# Fitting a minibinder to a nucleotide pyrophosphohydrolase

The site on this nucleotide pyrophosphohydrolase poses a problem of mixed chemistry. Along a helical surface, leucines and alanines lie beside acidic and basic side chains, and the helix gives way to a loop bearing a tyrosine. A binder has to cover the greasy parts while leaving the nearby polar groups a partner or access to water.

The target sequence: MVRDAQDRVARFVATHDIDAPPAYRLLDAASELGELAKEVNESTDYGSDPEGVEVAEDELGDALFALLAFAEATDVDAESALDDAIEKYERRLEERGSAGSGE

The starting design, a 91-residue minibinder: SAELEYVRRKLERVYEGFTNVNIPAADAATLKENIEATEGMIEILSEVKRFFRGDGEDRAADIVQEYIEMLEEQLRKLERAHPERAREEAQ

Predicted structure:
């Protein structure tokens, strides 16, 4: 569960005394997303082979850690935030289908 | 300072990740994906800047703004390569 993963990150941060202000947590998340984007560009031959996408598991883990640490630093329940996002995306998909054509 | 060097180093990694696309070789779908990803990162960095401002870290926030502007230039390059995407955004 995402709540369990956030709790694991929170315990790790507390155990090692590496709390940081939200700005630094979000900056770290942005940096990890930059690394993922670079890896996607490299694996897709810089846009000429978009079906060649590969992502290293450890870089994905770093991004997830940073986002969960940010959620903890801002007192956000990441699982609830994810559920809200999914509900939002479901509404968007329904709106495209409700017109029939999807124009 | 060491804190400002940390901030700049992290922002350089963002910039490298979002400006390393081979625009002349990219197809329209890849350009659209890169436009949307770059727009998303600008929004994230705007939040980073807002948090730094709220903490009184104005020098850090100014560095973030510098990189926002660099990504905005990249966005313009991407949009020039994909004119239908740019026109749709302007409307």
């Amino acid at each position: 569960m995402v709540r369990d993963a956030q709790d694991r990150v929170a315990r790790f941060v507390a155990t090692h005394d590496i709390d940081a202000p939200p700005a630094y947590r979000l900056l770290d998340a942005a940096s990890e997303l930059g690394e993922l984007a670079k890896e996607v560009n490299e694996s897709t031959d810089y846009g000429s082979d978009p079906e060649g996408v590969e992502v290293a598991e450890d870089e994905l883990g770093d991004a997830l850690f940073a986002l969960l640490a940010f959620a903890e630093a801002t007192d956000v329940d990441a699982e609830s935030a994810l559920d809200d996002a999914i509900e939002k995306y479901e509404r968007r998909l329904e709106e495209r289908g409700s017109a029939g054509s999807g124009e | 300072s060491a804190e400002l060097e940390y901030v700049r180093r992290k922002l350089e990694r963002v910039y490298e990740g979002f400006t390393n696309v081979n625009i002349p070789a990219a197809d329209a779908a890849t350009l659209k994906e890169n436009i949307e990803a770059t727009e998303g990162m600008i929004e994230i960095l705007s939040e980073v800047k807002r948090f730094f401002r709220g903490d009184g870290e104005d020098r850090a926030a100014d560095i973030v703004q510098e990189y926002i502007e660099m990504l905005e230039e990249q966005l313009r390059k991407l949009e020039r390569a994909h004119p239908e995407r740019a026109r749709e955004e302007a409307q």

All structures and outcomes here come from computer prediction, and none has been measured in an assay. Each mutant is made from the best design so far and compared with it, and its mutations are carried forward only if predicted binding improves. Mutations are always in the binder, and target residues are identified as such.

## The apolar patch and the loop-facing edge

The first mutant is M41L, in binder helix 2, where methionine rests against target A30 and L33. Against the target, M41L makes for a worse binder in the prediction. Leucine only grazes A30 and loses L33, which binder F18 now touches. The two side chains are similarly greasy, so shape is the likely issue: unbranched methionine can reach a surface that shorter, forked leucine cannot.

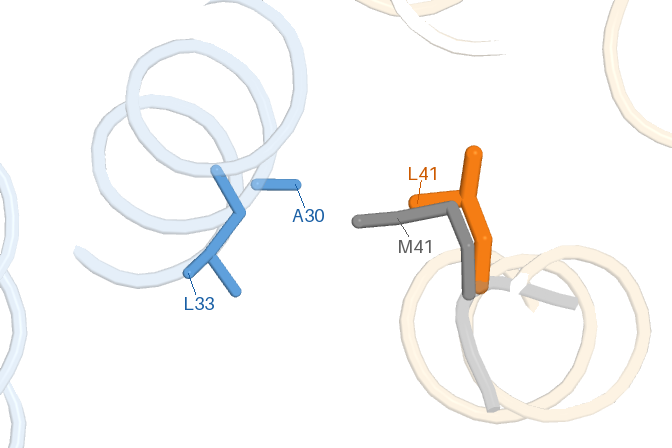
M41L beside target A30 and L33, with the old side chain gray, the new one orange and target residues blue. In every panel, a dashed line is a polar contact in that particular model; only those that persist from model to model count as bonds in the text.

The next mutant pairs N20H with F51N. Binder N20, in the loop after helix 1, lies against target Y46, while F51 in helix 2 covers target P22, A23, L26, F70 and T74. Placed in the best design so far, the pair unfavorably shifts predicted binding. Histidine adds contact with target K38 and N41 and a hydrogen bond to Y46, but asparagine at 51 keeps only A23. A short polar group on an apolar patch is a plausible cost, though the two effects cannot be separated.

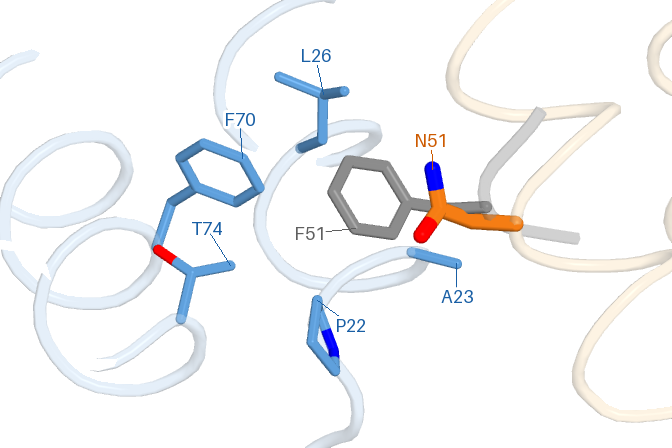
F51N with target P22, A23, L26, F70 and T74.

V21S alters a binder loop residue that only brushes target N41 and Y46. The prediction for V21S: no appreciable change in binding. Serine makes no lasting contact with the target, and the valine's glancing touch apparently contributed little.

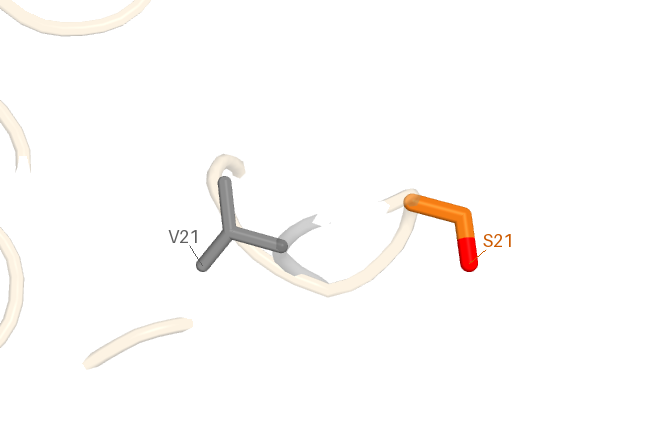
V21S, with the old binder overlaid on the new pose and no target residue near enough to draw.

Y6H and F52Y come together. In binder helix 1, Y6 leans on target Y24 and hydrogen bonds to D28; in helix 2, F52 nestles against target A23, Y24 and L27. This mutant should bind less avidly than the best design so far, according to the model. Histidine keeps Y24 but loses the bond to D28, and tyrosine at 52 retains only A23. Histidine may be too short, or the added hydroxyl may suit the greasy surface poorly, or both.

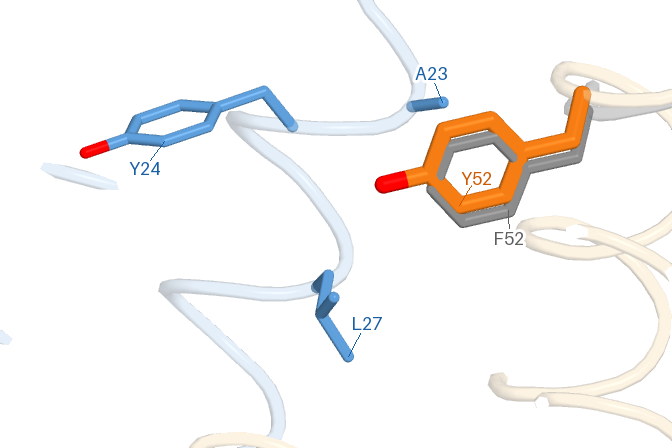
F52Y with target A23, Y24 and L27.

F51L changes only the phenylalanine that spans target P22, A23, L26, F70 and T74. Against the target, F51L makes for a better predicted binder, and it is carried forward. Leucine touches just P22 and A23, while binder E47 now settles against target L26. Perhaps the smaller side chain lets helix 2 seat more comfortably. A residue that touches more of the target is not necessarily the better fit.

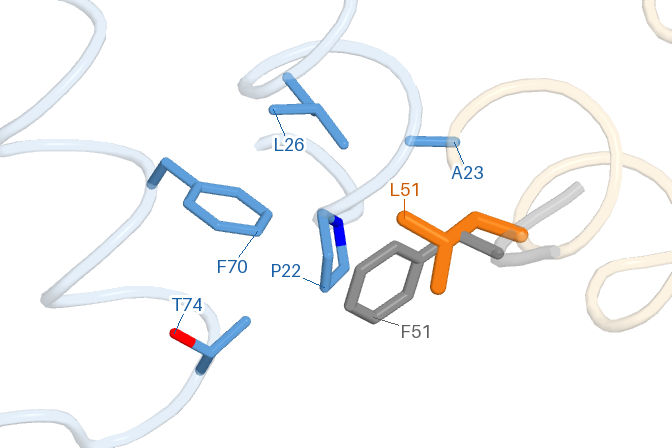
F51L with target P22, A23, L26, F70 and T74.

L51R then replaces that leucine, which sits against target P22 and A23. Placed in the best design so far, it leaves computed binding about where it was, so leucine stays. Arginine touches the same residues. Its hydrocarbon stem can probably stand in for leucine while its charged tip reaches water, something the short asparagine tried earlier could not easily do.

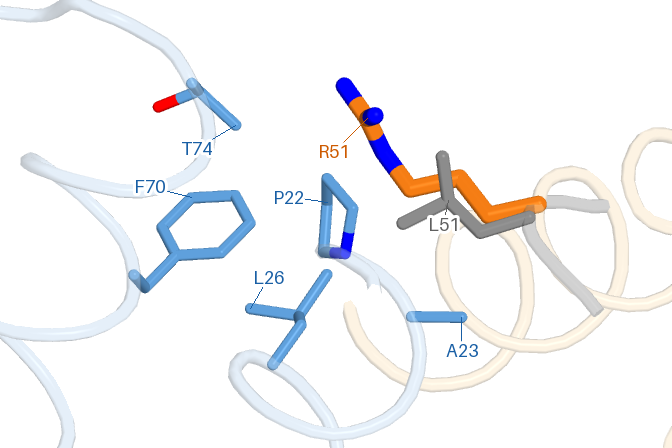
L51R with target P22, A23, L26, F70 and T74.

## Charged side chains along the two helices

K10W replaces a helix 1 lysine that lies across target L27 and S31, forms a salt bridge with D28 and makes a backbone hydrogen bond to S31. The prediction for K10W: a far worse binder. The model cannot place this mutant reliably on the target, so its contacts cannot be read. Lysine offers a slim apolar stem for the leucine and a positive tip for the aspartate. Tryptophan removes the charge and adds a bulky ring system, and either could be disruptive.

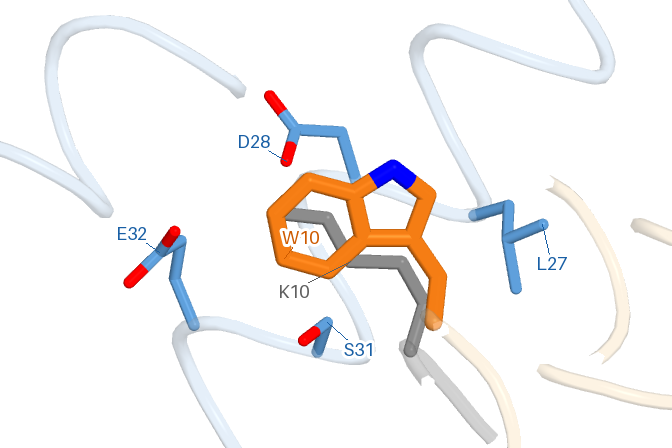
K10W with target L27, D28, S31 and E32.

One turn along the helix, R13N replaces an arginine that touches target E35 and forms a salt bridge with it. The binder with R13N is expected to bind more avidly than the best design so far, and the mutation is kept. Asparagine hydrogen bonds to target S31 and E35 and sits snugly against S31. An exposed salt bridge often earns little, because water competes for both charges and a long side chain must give up its freedom. A compact amide seems to suit this spot better.

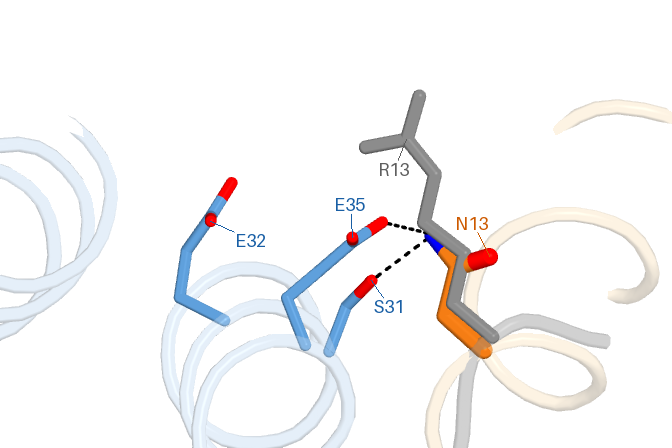
R13N with target S31, E32 and E35.

E47V changes the helix 2 glutamate that rests against target L26. Against the target, E47V makes for a much worse binder in the prediction. Valine still touches L26, so the contacts do not explain the drop. Valine branches close to the backbone and is less at home in a helix, which might disturb helix 2, or the lost charge may matter.

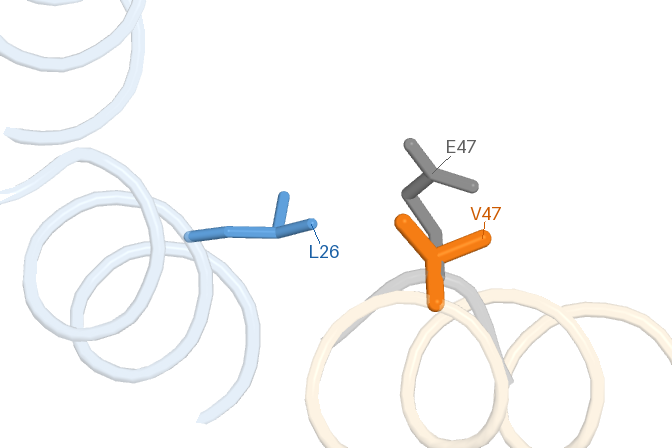
E47V with target L26.

## The outer surface and the center of the interface

A25G removes a methyl group from a binder loop position that has no persistent contact with the target. Placed in the best design so far, it leaves predicted binding essentially where it was. Glycine makes no contact either, and any added flexibility seems to be tolerated.

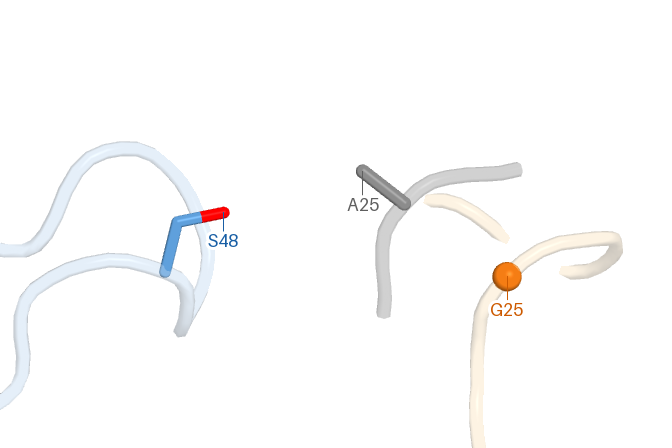
A25G with target S48.

E5R reverses a charge in helix 1, at a position that does not engage the target. The computed result for E5R: no real change in binding. Arginine also stays clear of the target, presumably in water, where either charge is comfortable.

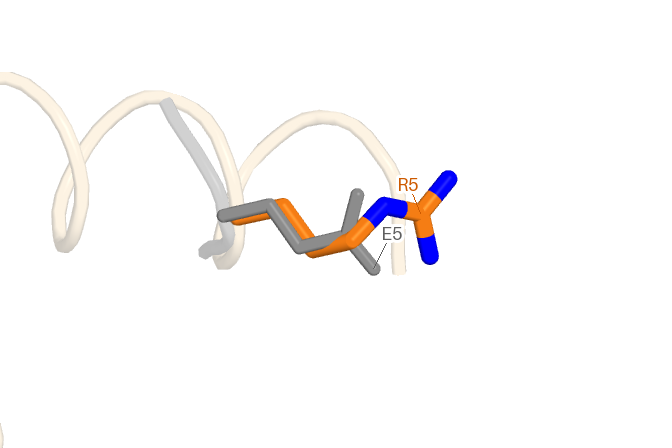
E5R, with no target residue near enough to draw.

V14L arrives with A26R. Binder V14, in helix 1, sits against target A30, while binder A26, in the loop, has no regular partner. The model expects this mutant to bind far less avidly than the best design so far. Leucine touches target A30 and S31, arginine reaches target S48, and binder K10 gains a salt bridge with target E32. However, binder N13 loses its snug fit against target S31, and binder F18 loses target A37. The larger leucine may wedge helix 1 out of position, but the arginine could also be responsible.

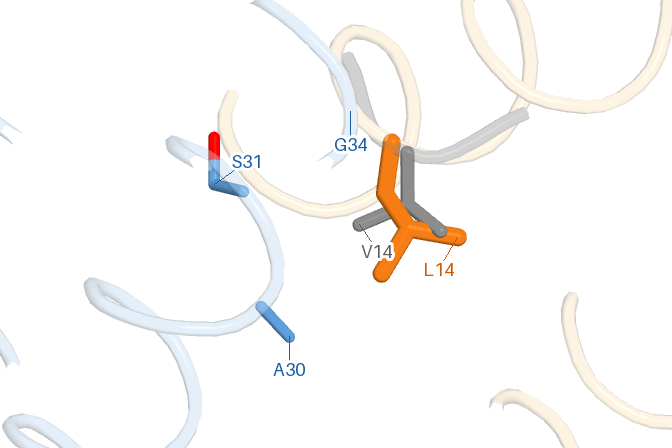
V14L with target A30, S31 and G34.

E84K reverses a charge in binder helix 4, where the glutamate makes no sustained contact with the target. Against the target, E84K makes for an essentially unchanged binder in the model. Lysine finds no partner either, which probably explains the indifference.

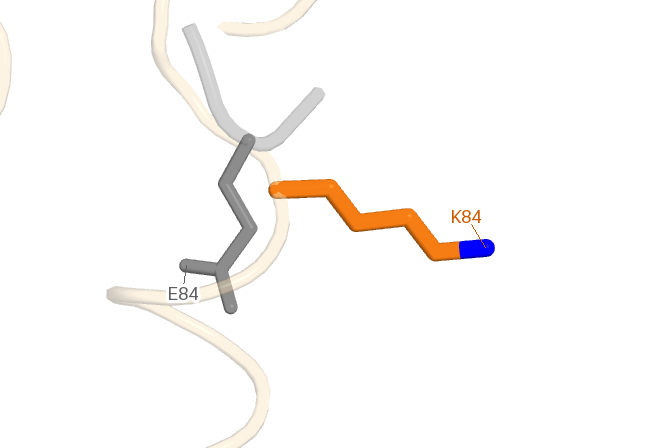
E84K, with no target residue near enough to draw.

M41L is now tested in a design carrying F51L and R13N, where the methionine still meets target A30 and L33. Placed there, it shifts predicted binding very unfavorably. Leucine has no lasting hold on the target, although binder V14 picks up target S31 and binder F18 picks up target L33. The same direction of effect in two backgrounds supports the inference that methionine's reach matters.

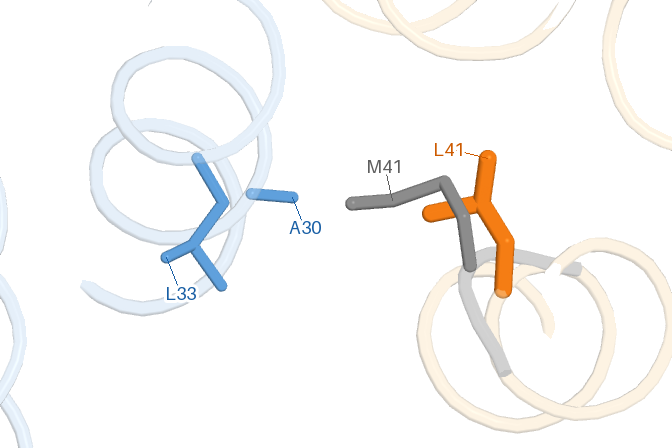
M41L with target A30 and L33.

## Around the target loop and back to helix 1

A26M in the binder loop is paired with I35V in helix 2, and neither original residue has regular contact with the target. The prediction for A26M with I35V: a better binder, so both are carried forward. Methionine reaches target G47, while valine stays out of the interface. Elsewhere, binder N13 hydrogen bonds to target K38, binder E16 lies against that lysine, and binder N20 forms a backbone hydrogen bond with target N41. Binder F18 loses target G34. The methionine may anchor the loop, or the smaller valine may adjust how the binder's helices sit; neither was tried alone.

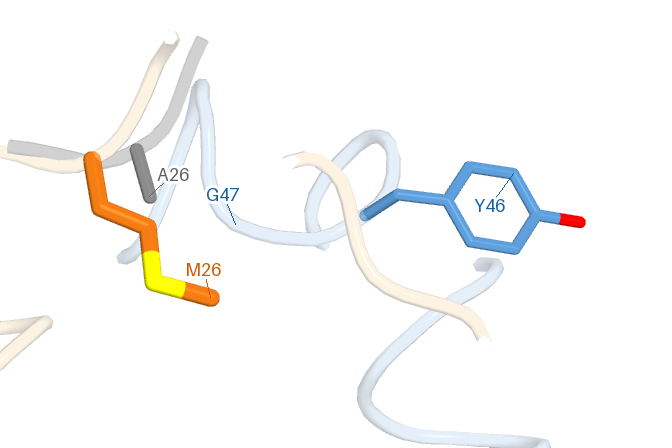
A26M with target Y46 and G47.

A25G returns in this background, where the alanine now touches target S48. By prediction, the mutant should bind about as avidly as the best design so far. Glycine only skims target G47 and S48, while binder N22 gains a hydrogen bond to S48. These small changes may offset each other, or may simply count for little.

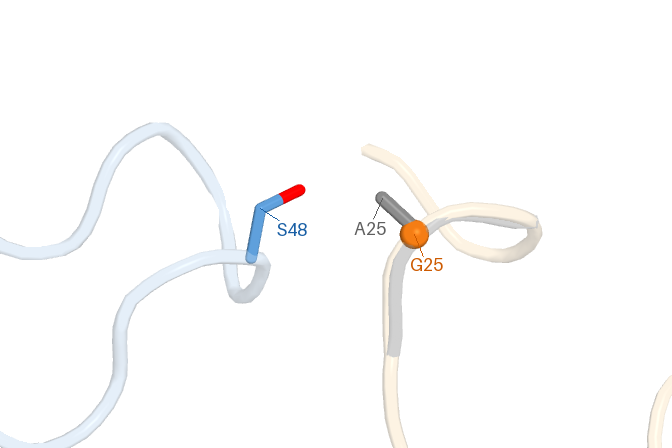
A25G with target S48.

E84K is also repeated, with the glutamate still out of touch with the target. Against the target, it makes for a binder of about the same predicted strength. Lysine again contacts nothing on the target, consistent with a position outside the interface.

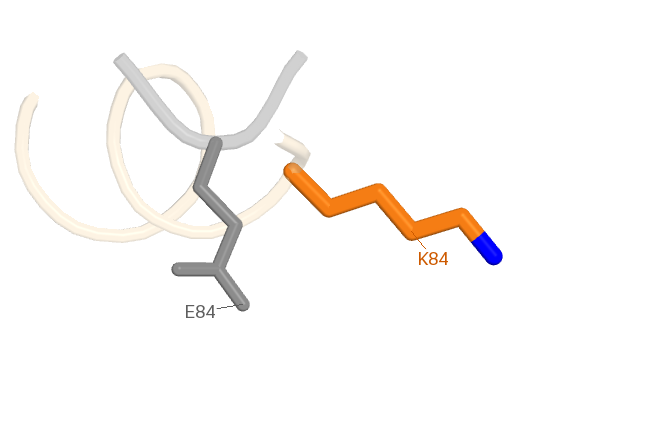
E84K, with no target residue near enough to draw.

A29V enlarges a helix 2 residue that has no stable target partner. Placed in the best design so far, it leaves modelled binding about where it was. Valine gains no lasting contact, so the extra bulk seems neither to help nor to obstruct.

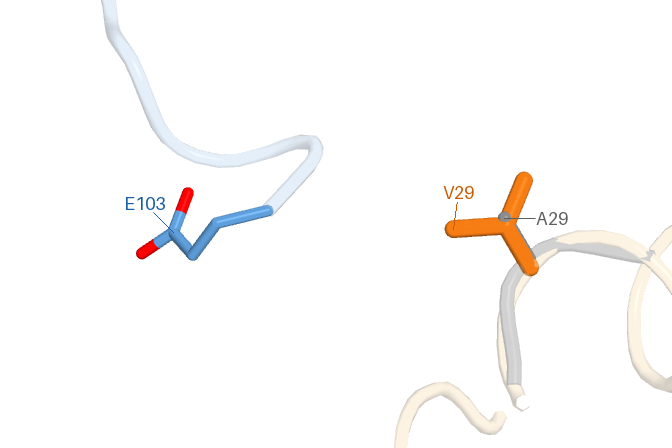
A29V with target E103.

K10E and L11F change neighbors in helix 1. Binder K10 touches target L27 and S31 and pairs with D28, while L11 lies against L27. The prediction for K10E with L11F: a worse binder. Glutamate keeps L27 and S31 and adds a hydrogen bond to S31, but puts a negative charge beside D28. Phenylalanine still touches L27. Binder Y6 gains that leucine as binder F52 loses it, and binder E16 loses its salt bridge with target K38. Charge repulsion is a likely cost, though crowding by the new ring may contribute.

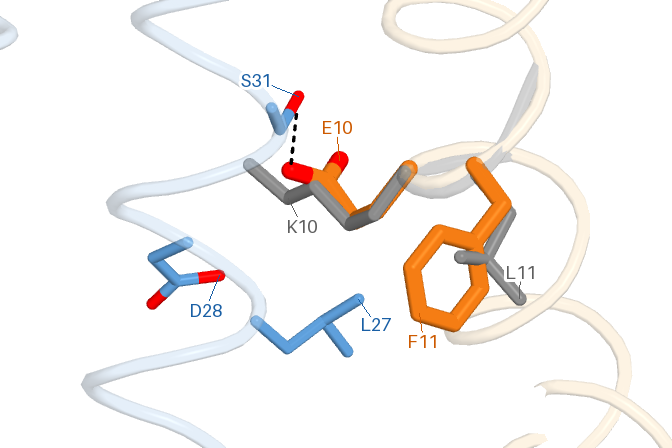
K10E and L11F with target L27, D28 and S31.

## What this target wants from a binder

The best design overall carries R13N, A26M, I35V and F51L. It is predicted to bind far better than the start, with a confidently modelled interface.

Its sequence: SAELEYVRRKLENVYEGFTNVNIPAMDAATLKENVEATEGMIEILSEVKRLFRGDGEDRAADIVQEYIEMLEEQLRKLERAHPERAREEAQ

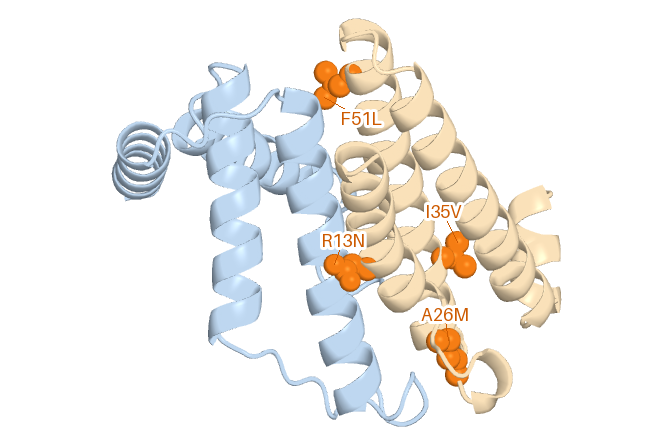
The final complex, with the target pale blue, the binder pale orange and side chains that differ from the start as orange spheres.

The predictions favor well-fitted apolar cover for the target surface from P22 to A37. Binder V7, L11, V14 and F18 supply it from helix 1, and M41, I44, V48, L51 and F52 from helix 2. Position 41 prefers flexible methionine to leucine. Position 51 prefers leucine to phenylalanine and also accepts arginine. Beside target L26, binder position 47 fares much better as glutamate than as valine.

Along the polar edge, the predictions favor lysine at binder position 10 opposite target D28, and asparagine at 13 among target S31, E35 and K38. Binder Y6 also hydrogen bonds to D28, and binder E16 pairs with K38. At the target loop, binder N20 and N22 meet Y46, and binder M26, favored together with V35, reaches G47.

The changes to avoid, on these predictions, are tryptophan at binder position 10, leucine at 41 and valine at 47. An acid at 10, a larger residue at 14, a short polar residue at 51 and the changes at 6 and 52 also call for caution, though each was tried only alongside another mutation. The substitutions at 5, 21, 25, 29 and 84 make little predicted difference.